# A nanobody against the helix and strands of an acylphosphatase

An exposed isoleucine, on a helix that also carried a glutamate and a pair of histidines, marked this site on an acylphosphatase from Betaproteobacteria. All structures and binding effects described here were computed, not measured.

The target: MPDAPSSGAPLARHLRISGKVQGVGYRIAFEQQARTLGLAGWVRNRLDGSVEALVAGEPKAIEAIIIWSHHGPAAAQVEDVAIIDAGDTALEPGKFERLRTA

The starting nanobody: QVQLQESGGGLVQPGGSLRLSCAASGFAISRYLMYWVRQAPGEGREWVSVISASGDLAYYADSVKGRFTIARDNVKNTLYLLMDSLKSDDTAVYYCAALEVGSSSRRPLHHWGQGTQVTVSS

Predicted starting complex, target first:
Amino acid sequence: MPDAPSSGAPLARHLRISGKVQGVGYRIAFEQQARTLGLAGWVRNRLDGSVEALVAGEPKAIEAIIIWSHHGPAAAQVEDVAIIDAGDTALEPGKFERLRTA
Amino acid sequence: QVQLQESGGGLVQPGGSLRLSCAASGFAISRYLMYWVRQAPGEGREWVSVISASGDLAYYADSVKGRFTIARDNVKNTLYLLMDSLKSDDTAVYYCAALEVGSSSRRPLHHWGQGTQVTVSS
């Protein structure tokens, strides 16, 4: 099937970050990185203690935030970054949000 | 068939060095973000290092920073982990993994190796 990236939905990746990642400024730092990289999407805490994010944009920017997410802010201790299928996600270009805990 | 195969593990004394290799077949690693991950007995998985597809960006877990070096050779289709100043806490099975970047696919391709044992003991 031919690929038409300039006319299709942007590349998106769904992240689940585990470790000591809540209460350490992780969501705020993630949002700041995403905005600097021009990514759309969202980040939120999960009730199980993990952080969940959806990022969409240019592949290089997605790669950069995936790599950064292993580090996080200084107070974080990231143990794992899981990357799963984002599915069909409609996001506004250039819009990034912090969502409430779910 | 797509495969990642780790090698270079073994038994080493504290302070020693090892070089791990991860040979890929069935796909070109040049299009993949590559990881080293380890798992000690009875523990969860711990990321060790990650390197971009081009090799221009690499990060290390705090526990290994300054002692380990990740490297890739896209011509030989091989990922490396150079391990220096080994400690008993580094004892684990080490896995390499690949994540496809830049694909139009809605599901990123992930490939995982079978692992190689590193044991650091006196």

Numbering ran sequentially along each chain, not by an antibody scheme. That isoleucine, target I67, initially lay against binder L33, V50, L57 and Y59. Binder Y35 and W47 covered target H70, while CDR3 reached over to the strands bearing target R13 and I83. Each step edited the binder that was then the running best.

## Step 1: P108->I and H110->M

In CDR3, P108 rested on target R13 and H110 on target I83. The variant was predicted to be a better binder than the start and became the running best. I108 now lay against target I83 and I84, M110 had no lasting partner, and framework W47 lost its contacts with target V78 and E79. Hydrophobic packing on the strand may have helped, though neither edit was tested alone.

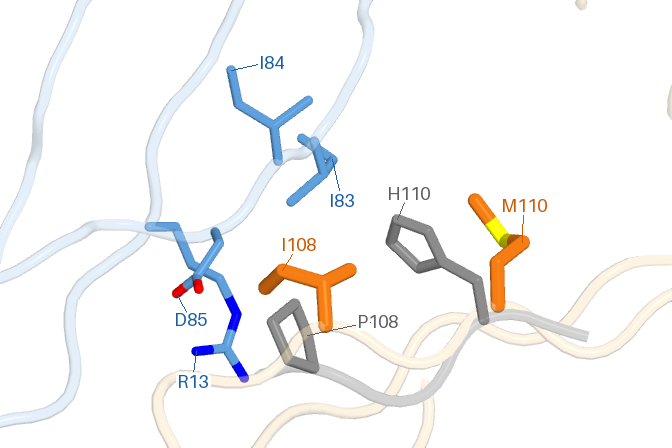
P108->I and H110->M, with old side chains in gray, new ones in orange, and target R13, I83, I84 and D85 in blue. The close-ups each come from a single predicted structure, whose polar contacts are dashed; the text follows the consensus of the predictions, so the two can differ.

## Step 2: L57->I and S105->R

L57 in CDR2 touched target A64 and I67, and S105 in CDR3 grazed target R13. Together the edits weakened predicted binding and were dropped. I57 kept target I67 but lost A64, R105 only brushed target D85, and binder R106 came off target G87. The lost packing may explain the decline, but either edit could have been responsible.

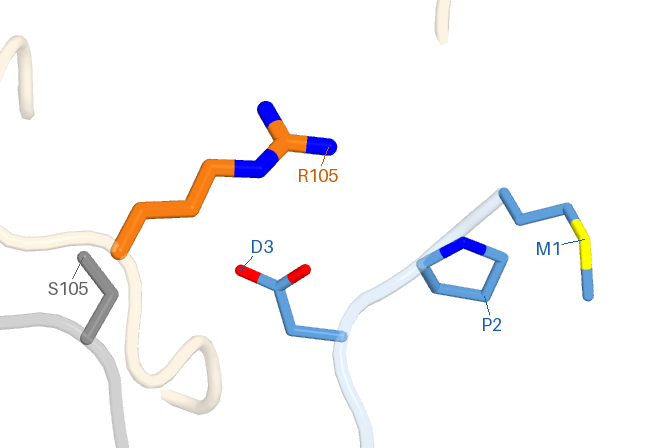
S105->R with target M1, P2 and D3.

## Step 3: A53->N

A53 in CDR2 hydrogen-bonded through its backbone to target E63. The binder bearing asparagine was predicted to engage less tightly than the running best, so alanine stayed. N53 met target E63 with its side chain instead, and binder R106 lost its salt bridge to target D88. A flexible amide was probably a poor exchange for a well-placed backbone bond.

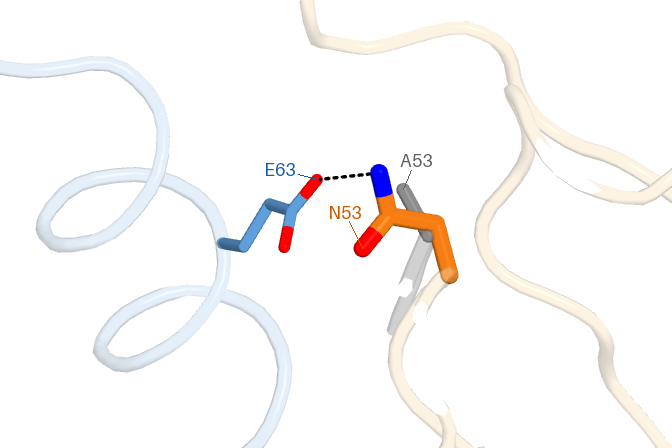
A53->N with target E63.

## Step 4: Y35->Q and S104->R

Y35 in CDR1 leaned on target H70, while S104 in CDR3 had no regular contact. The model said these edits weakened the interface, and they were discarded. Q35 hydrogen-bonded to target H70, and R104 merely skimmed target S7. Binder Y59 also left that histidine, so the loss of aromatic cover was a plausible cause, though not an isolated one.

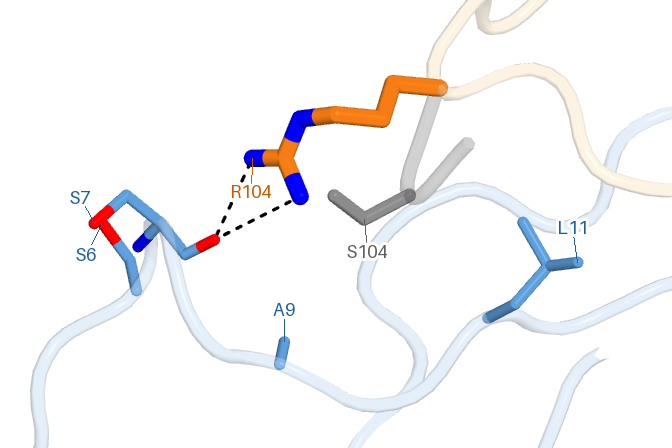
S104->R with target S6, S7, A9 and L11.

## Step 5: G102->Y

G102 in CDR3 scarcely reached target L11 and P59. The tyrosine variant was computed to be a better binder and became the running best. Y102 packed against target P59 and E63 and hydrogen-bonded to the glutamate. Binder R106 and I108 gained backbone bonds to target A86 and D85, respectively, although the salt bridge to target D88 went. The ring probably filled space that glycine had left empty.

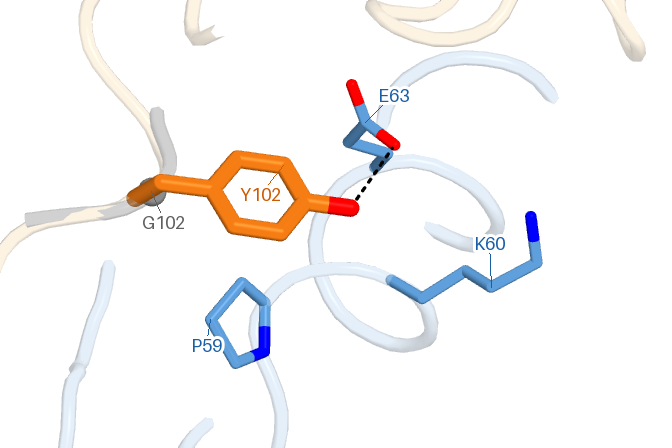
G102->Y with target P59, K60 and E63.

## Step 6: I51->V and R106->N

I51 in CDR2 grazed target I67. R106 in CDR3 lay on target A12 and bonded to the backbone of target P10, A86, G87 and T89. The edits had essentially no effect on predicted binding and were not kept. V51 remained peripheral, while N106 bonded to the backbone of target A12, A86 and G87, apparently standing in adequately for arginine.

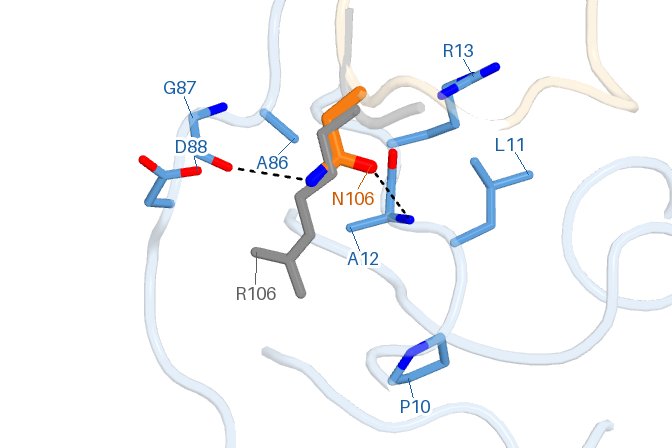
R106->N with target P10 to R13 and A86 to D88.

## Step 7: L33->G, Y35->F, S52->A and R106->N

In CDR1, L33 covered target E63 and I66, and Y35 covered target H70. S52 in CDR2 brushed target E63 and I67, and R106 held the target backbone around A86. This binder was predicted to engage far less tightly and was rejected. It could not be placed reliably, so no contacts explained the result. Removing the leucine from against the helix was one suspect.

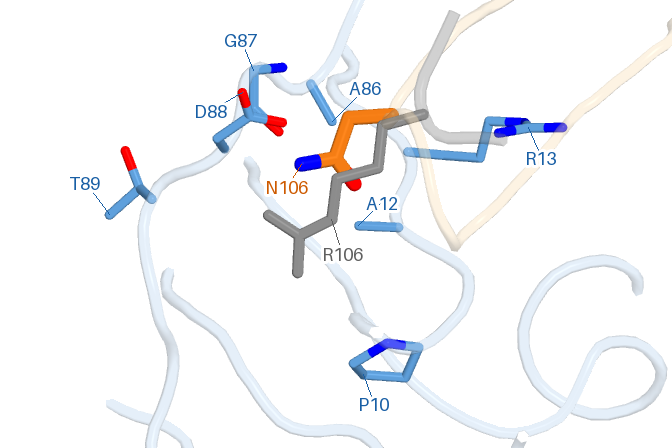
R106->N, with the variant laid onto the earlier design's pose, near target P10, A12, A86, G87 and T89.

## Step 8: L33->Y and I108->L

Binder L33 sat on target E63 and I66, while I108 touched target I83 and made a backbone bond to target D85. In the model, the pair greatly weakened the interface and was dropped. No dependable pose emerged. Tyrosine may have crowded the helix, or leucine may have fitted the strand poorly.

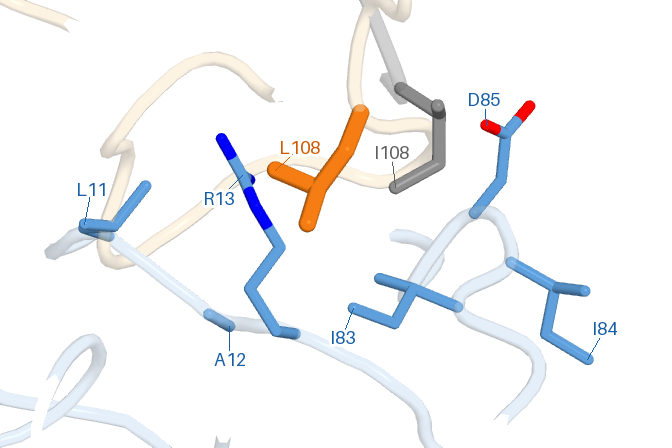
I108->L, with the variant laid onto the earlier design's pose, near target R13, I83, I84 and D85.

## Step 9: E100->N and V101->P

In CDR3, the backbone of E100 bonded to target R13, and V101 touched target E63. The variant was a better binder in the prediction, and both edits were carried forward. The pose shifted: P101 took over the bond to target R13 while still touching E63, leaving N100 free. Framework R45 and W47 gained bonds to the backbone of target E79 and V78, and binder R106 paired with the backbone of target D85. Proline may have stiffened the loop in a useful shape, though its share could not be separated.

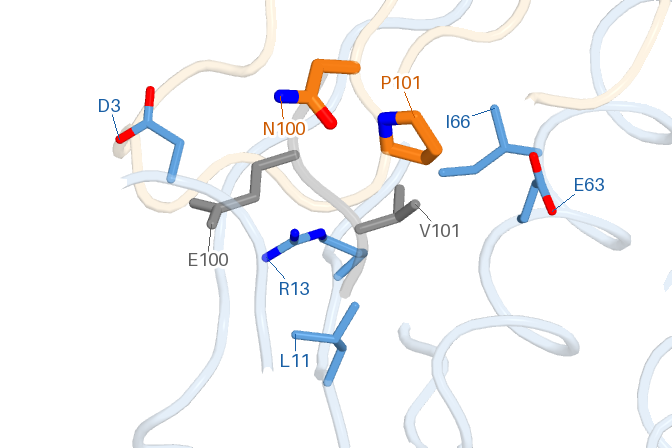
V101->P and E100->N with target R13, E63 and I66.

## Step 10: L33->I, A53->T, P101->V and R107->E

Binder L33 spanned target E63, I66 and I67. The backbones of A53 and P101 bonded to target E63 and R13, respectively, and R107 skimmed target I83 and I84. These edits sharply weakened computed binding and were discarded. I33 kept its partners, T53 added a bond to target E63, V101 moved onto target I66, and E107 made no lasting contact. Binder R45, L99 and R106 lost contacts along the target strand, which perhaps outweighed the additions.

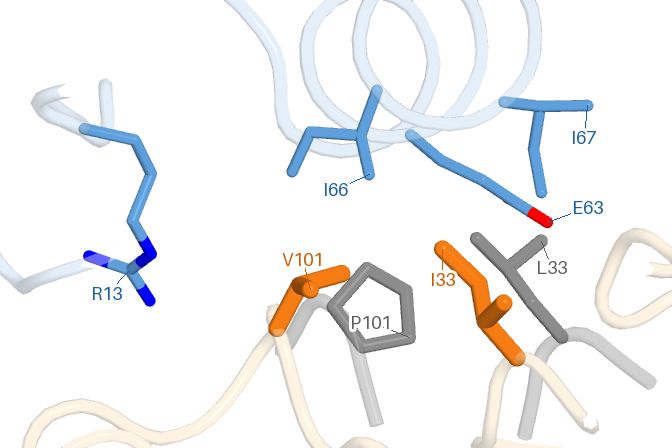
P101->V and L33->I with target R13, E63, I66 and I67.

## Step 11: D56->Q, P101->W, R106->H and R107->W

D56 in CDR2 formed a salt bridge with target K60. In CDR3, P101 met target R13 and E63, R106 held target I84 and D85, and R107 grazed the same strand. The resulting binder was expected to engage far less tightly and was set aside. Its placement was uncertain, so lost charge pairing and excess bulk were only possible explanations.

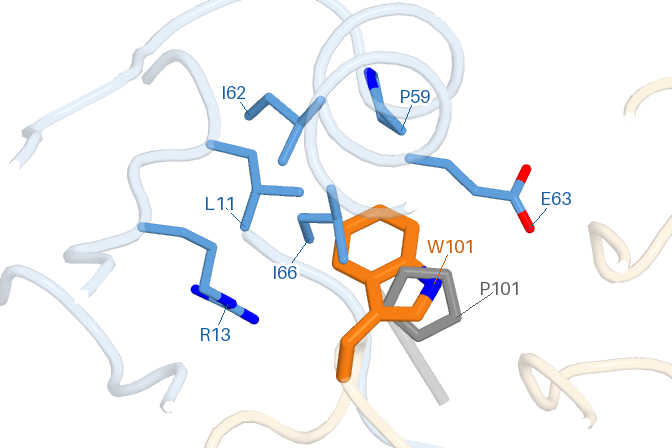
P101->W with target R13, P59, I62, E63 and I66.

## Step 12: R106->Y

Binder R106 lay along target I84 and paired backbone to backbone with target D85. The model said tyrosine severely weakened the interface, so arginine stayed. There was no reliable pose to inspect. Since asparagine had been tolerated in step 6, the trouble may have been the rigid ring more than the lost charge, although the pose had shifted since then.

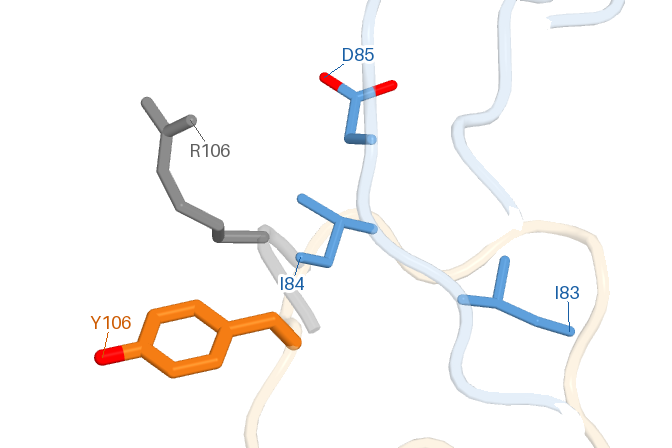
R106->Y, with the variant laid onto the earlier design's pose, near target I83, I84 and D85.

## Step 13: L57->V, Y59->R, N100->D and P101->N

In CDR2, L57 touched target I67 and Y59 touched target H71. In CDR3, N100 was free and P101 met target R13 and E63. The variant was predicted to be a far worse binder and was dropped. In a shifted pose, V57 hardly reached target I67, and R59 moved there from H71. D100 bonded through its backbone to target R13, and N101 met target P59 and I62. Thinner helix packing and a looser loop may both have contributed.

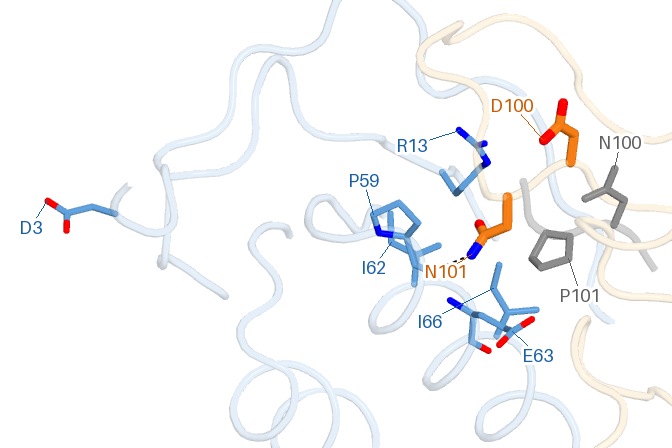
P101->N and N100->D with target R13, P59, I62 and E63.

## Step 14: L57->I

Binder L57 rested against target I67. Isoleucine had no appreciable effect on modelled binding, and the running best kept leucine. I57 only brushed target I67, suggesting that this contact could loosen a little without much cost.

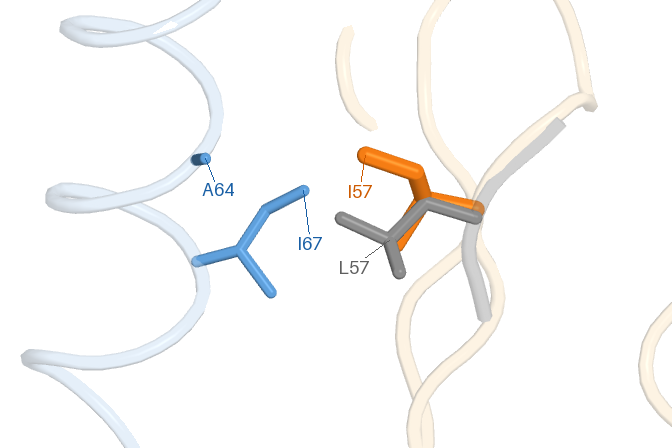
L57->I with target A64 and I67.

## Step 15: P101->N and I108->M

Binder P101 met target R13 and E63, while I108 packed against target R13 and I83 and paired with the latter's backbone. The binder bearing both edits was predicted to engage less tightly and was not kept. N101 retained proline's partners and added a bond to the backbone of target P59. However, the pose shifted, M108 lost steady contact, and binder Y35 left target H70. Those losses probably outweighed the new bond.

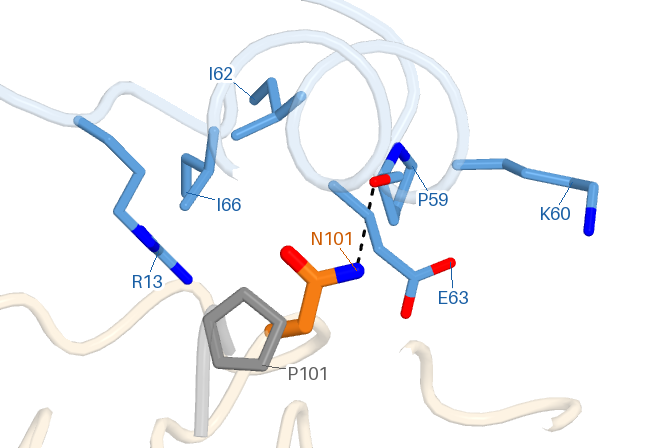
P101->N with target R13, P59, E63 and I66.

## Step 16: L33->I, S105->R, I108->A and L109->K

Binder L33 covered target E63, I66 and I67. In CDR3, S105 grazed target D85, I108 gripped target R13 and I83, and L109 had no regular partner. The model said the set greatly weakened the interface, and it was rejected. Contacts at I33, R105 and K109 were much as before. A108 still touched target I83 but lost the backbone pairing and target R13, so a side chain too small for the strand was a plausible contributor.

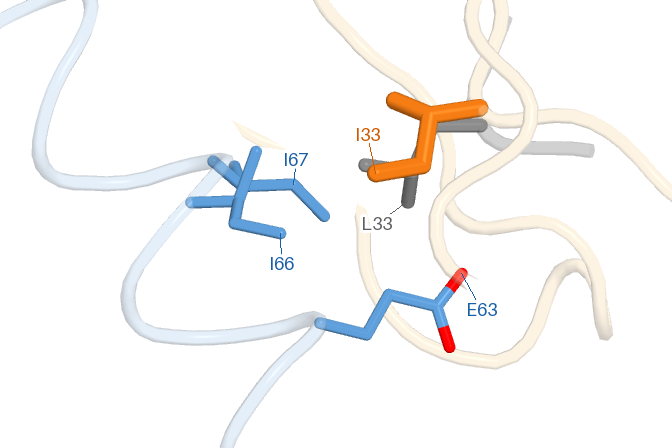
L33->I with target E63, I66 and I67.

## Step 17: A28->S, L33->V, L57->I and A58->I

A28 in CDR1 and A58 in CDR2 had no lasting contacts. Binder L33 covered target E63, I66 and I67, and L57 touched target I67. The variant was predicted to be a better binder and became the running best. V33 gave up target I66, I57 added target A64, and S28 and I58 stayed off the interface. Binder D56 also drew near the like-charged target E63. These contacts did not readily explain the gain, and L57->I alone had been neutral.

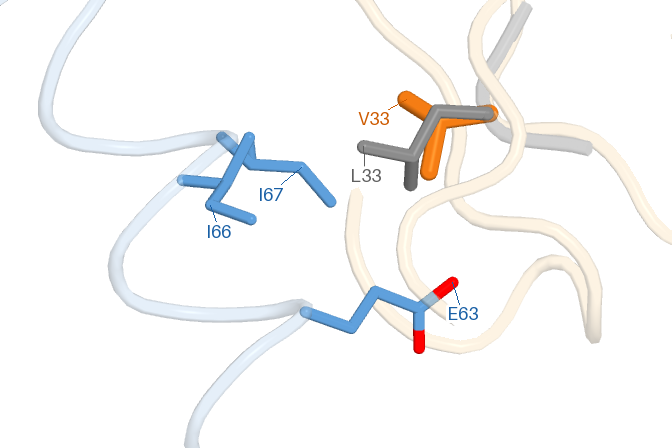
L33->V with target E63, I66 and I67.

## The overall best and what the target asked for

The step 17 design was the best overall, predicted to bind far better than the start and with a confidently modelled interface. It carried A28->S, L33->V, L57->I, A58->I, E100->N, V101->P, G102->Y, P108->I and H110->M.

Its sequence: QVQLQESGGGLVQPGGSLRLSCAASGFSISRYVMYWVRQAPGEGREWVSVISASGDIIYYADSVKGRFTIARDNVKNTLYLLMDSLKSDDTAVYYCAALNPYSSSRRILMHWGQGTQVTVSS

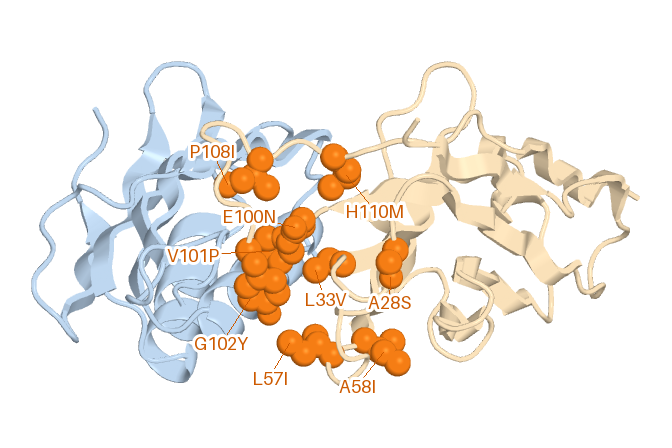
The final complex, with the target in pale blue, the binder in pale orange, and side chains that differ from the start as orange spheres.

Along the helix, the predictions favored medium-sized aliphatic side chains at binder positions 33, 50 and 57 around target I67, and tyrosines at 35 and 59 against target H70 and H71. Binder A53 offered its backbone to target E63, and binder D56 paired with target K60. The clearest lesson was tyrosine at binder 102, covering target P59 and bonding to E63, the only gain traced to a single edit.

Along the strands, the favored designs had proline at binder 101, with its backbone bonded to target R13, and isoleucine at 108 over target I83. Binder R106 and I108 paired with the target backbone, while framework R45 and W47 held target V78 to D80.

The predictions argued directly against asparagine at binder 53 and tyrosine at 106. Less certainly, because the edits came in groups, they disfavored glycine or a ring at 33, replacing P101, and shrinking or reshaping I108. Extra side-chain hydrogen bonds generally did not rescue predicted binding when packing or backbone bonds were lost.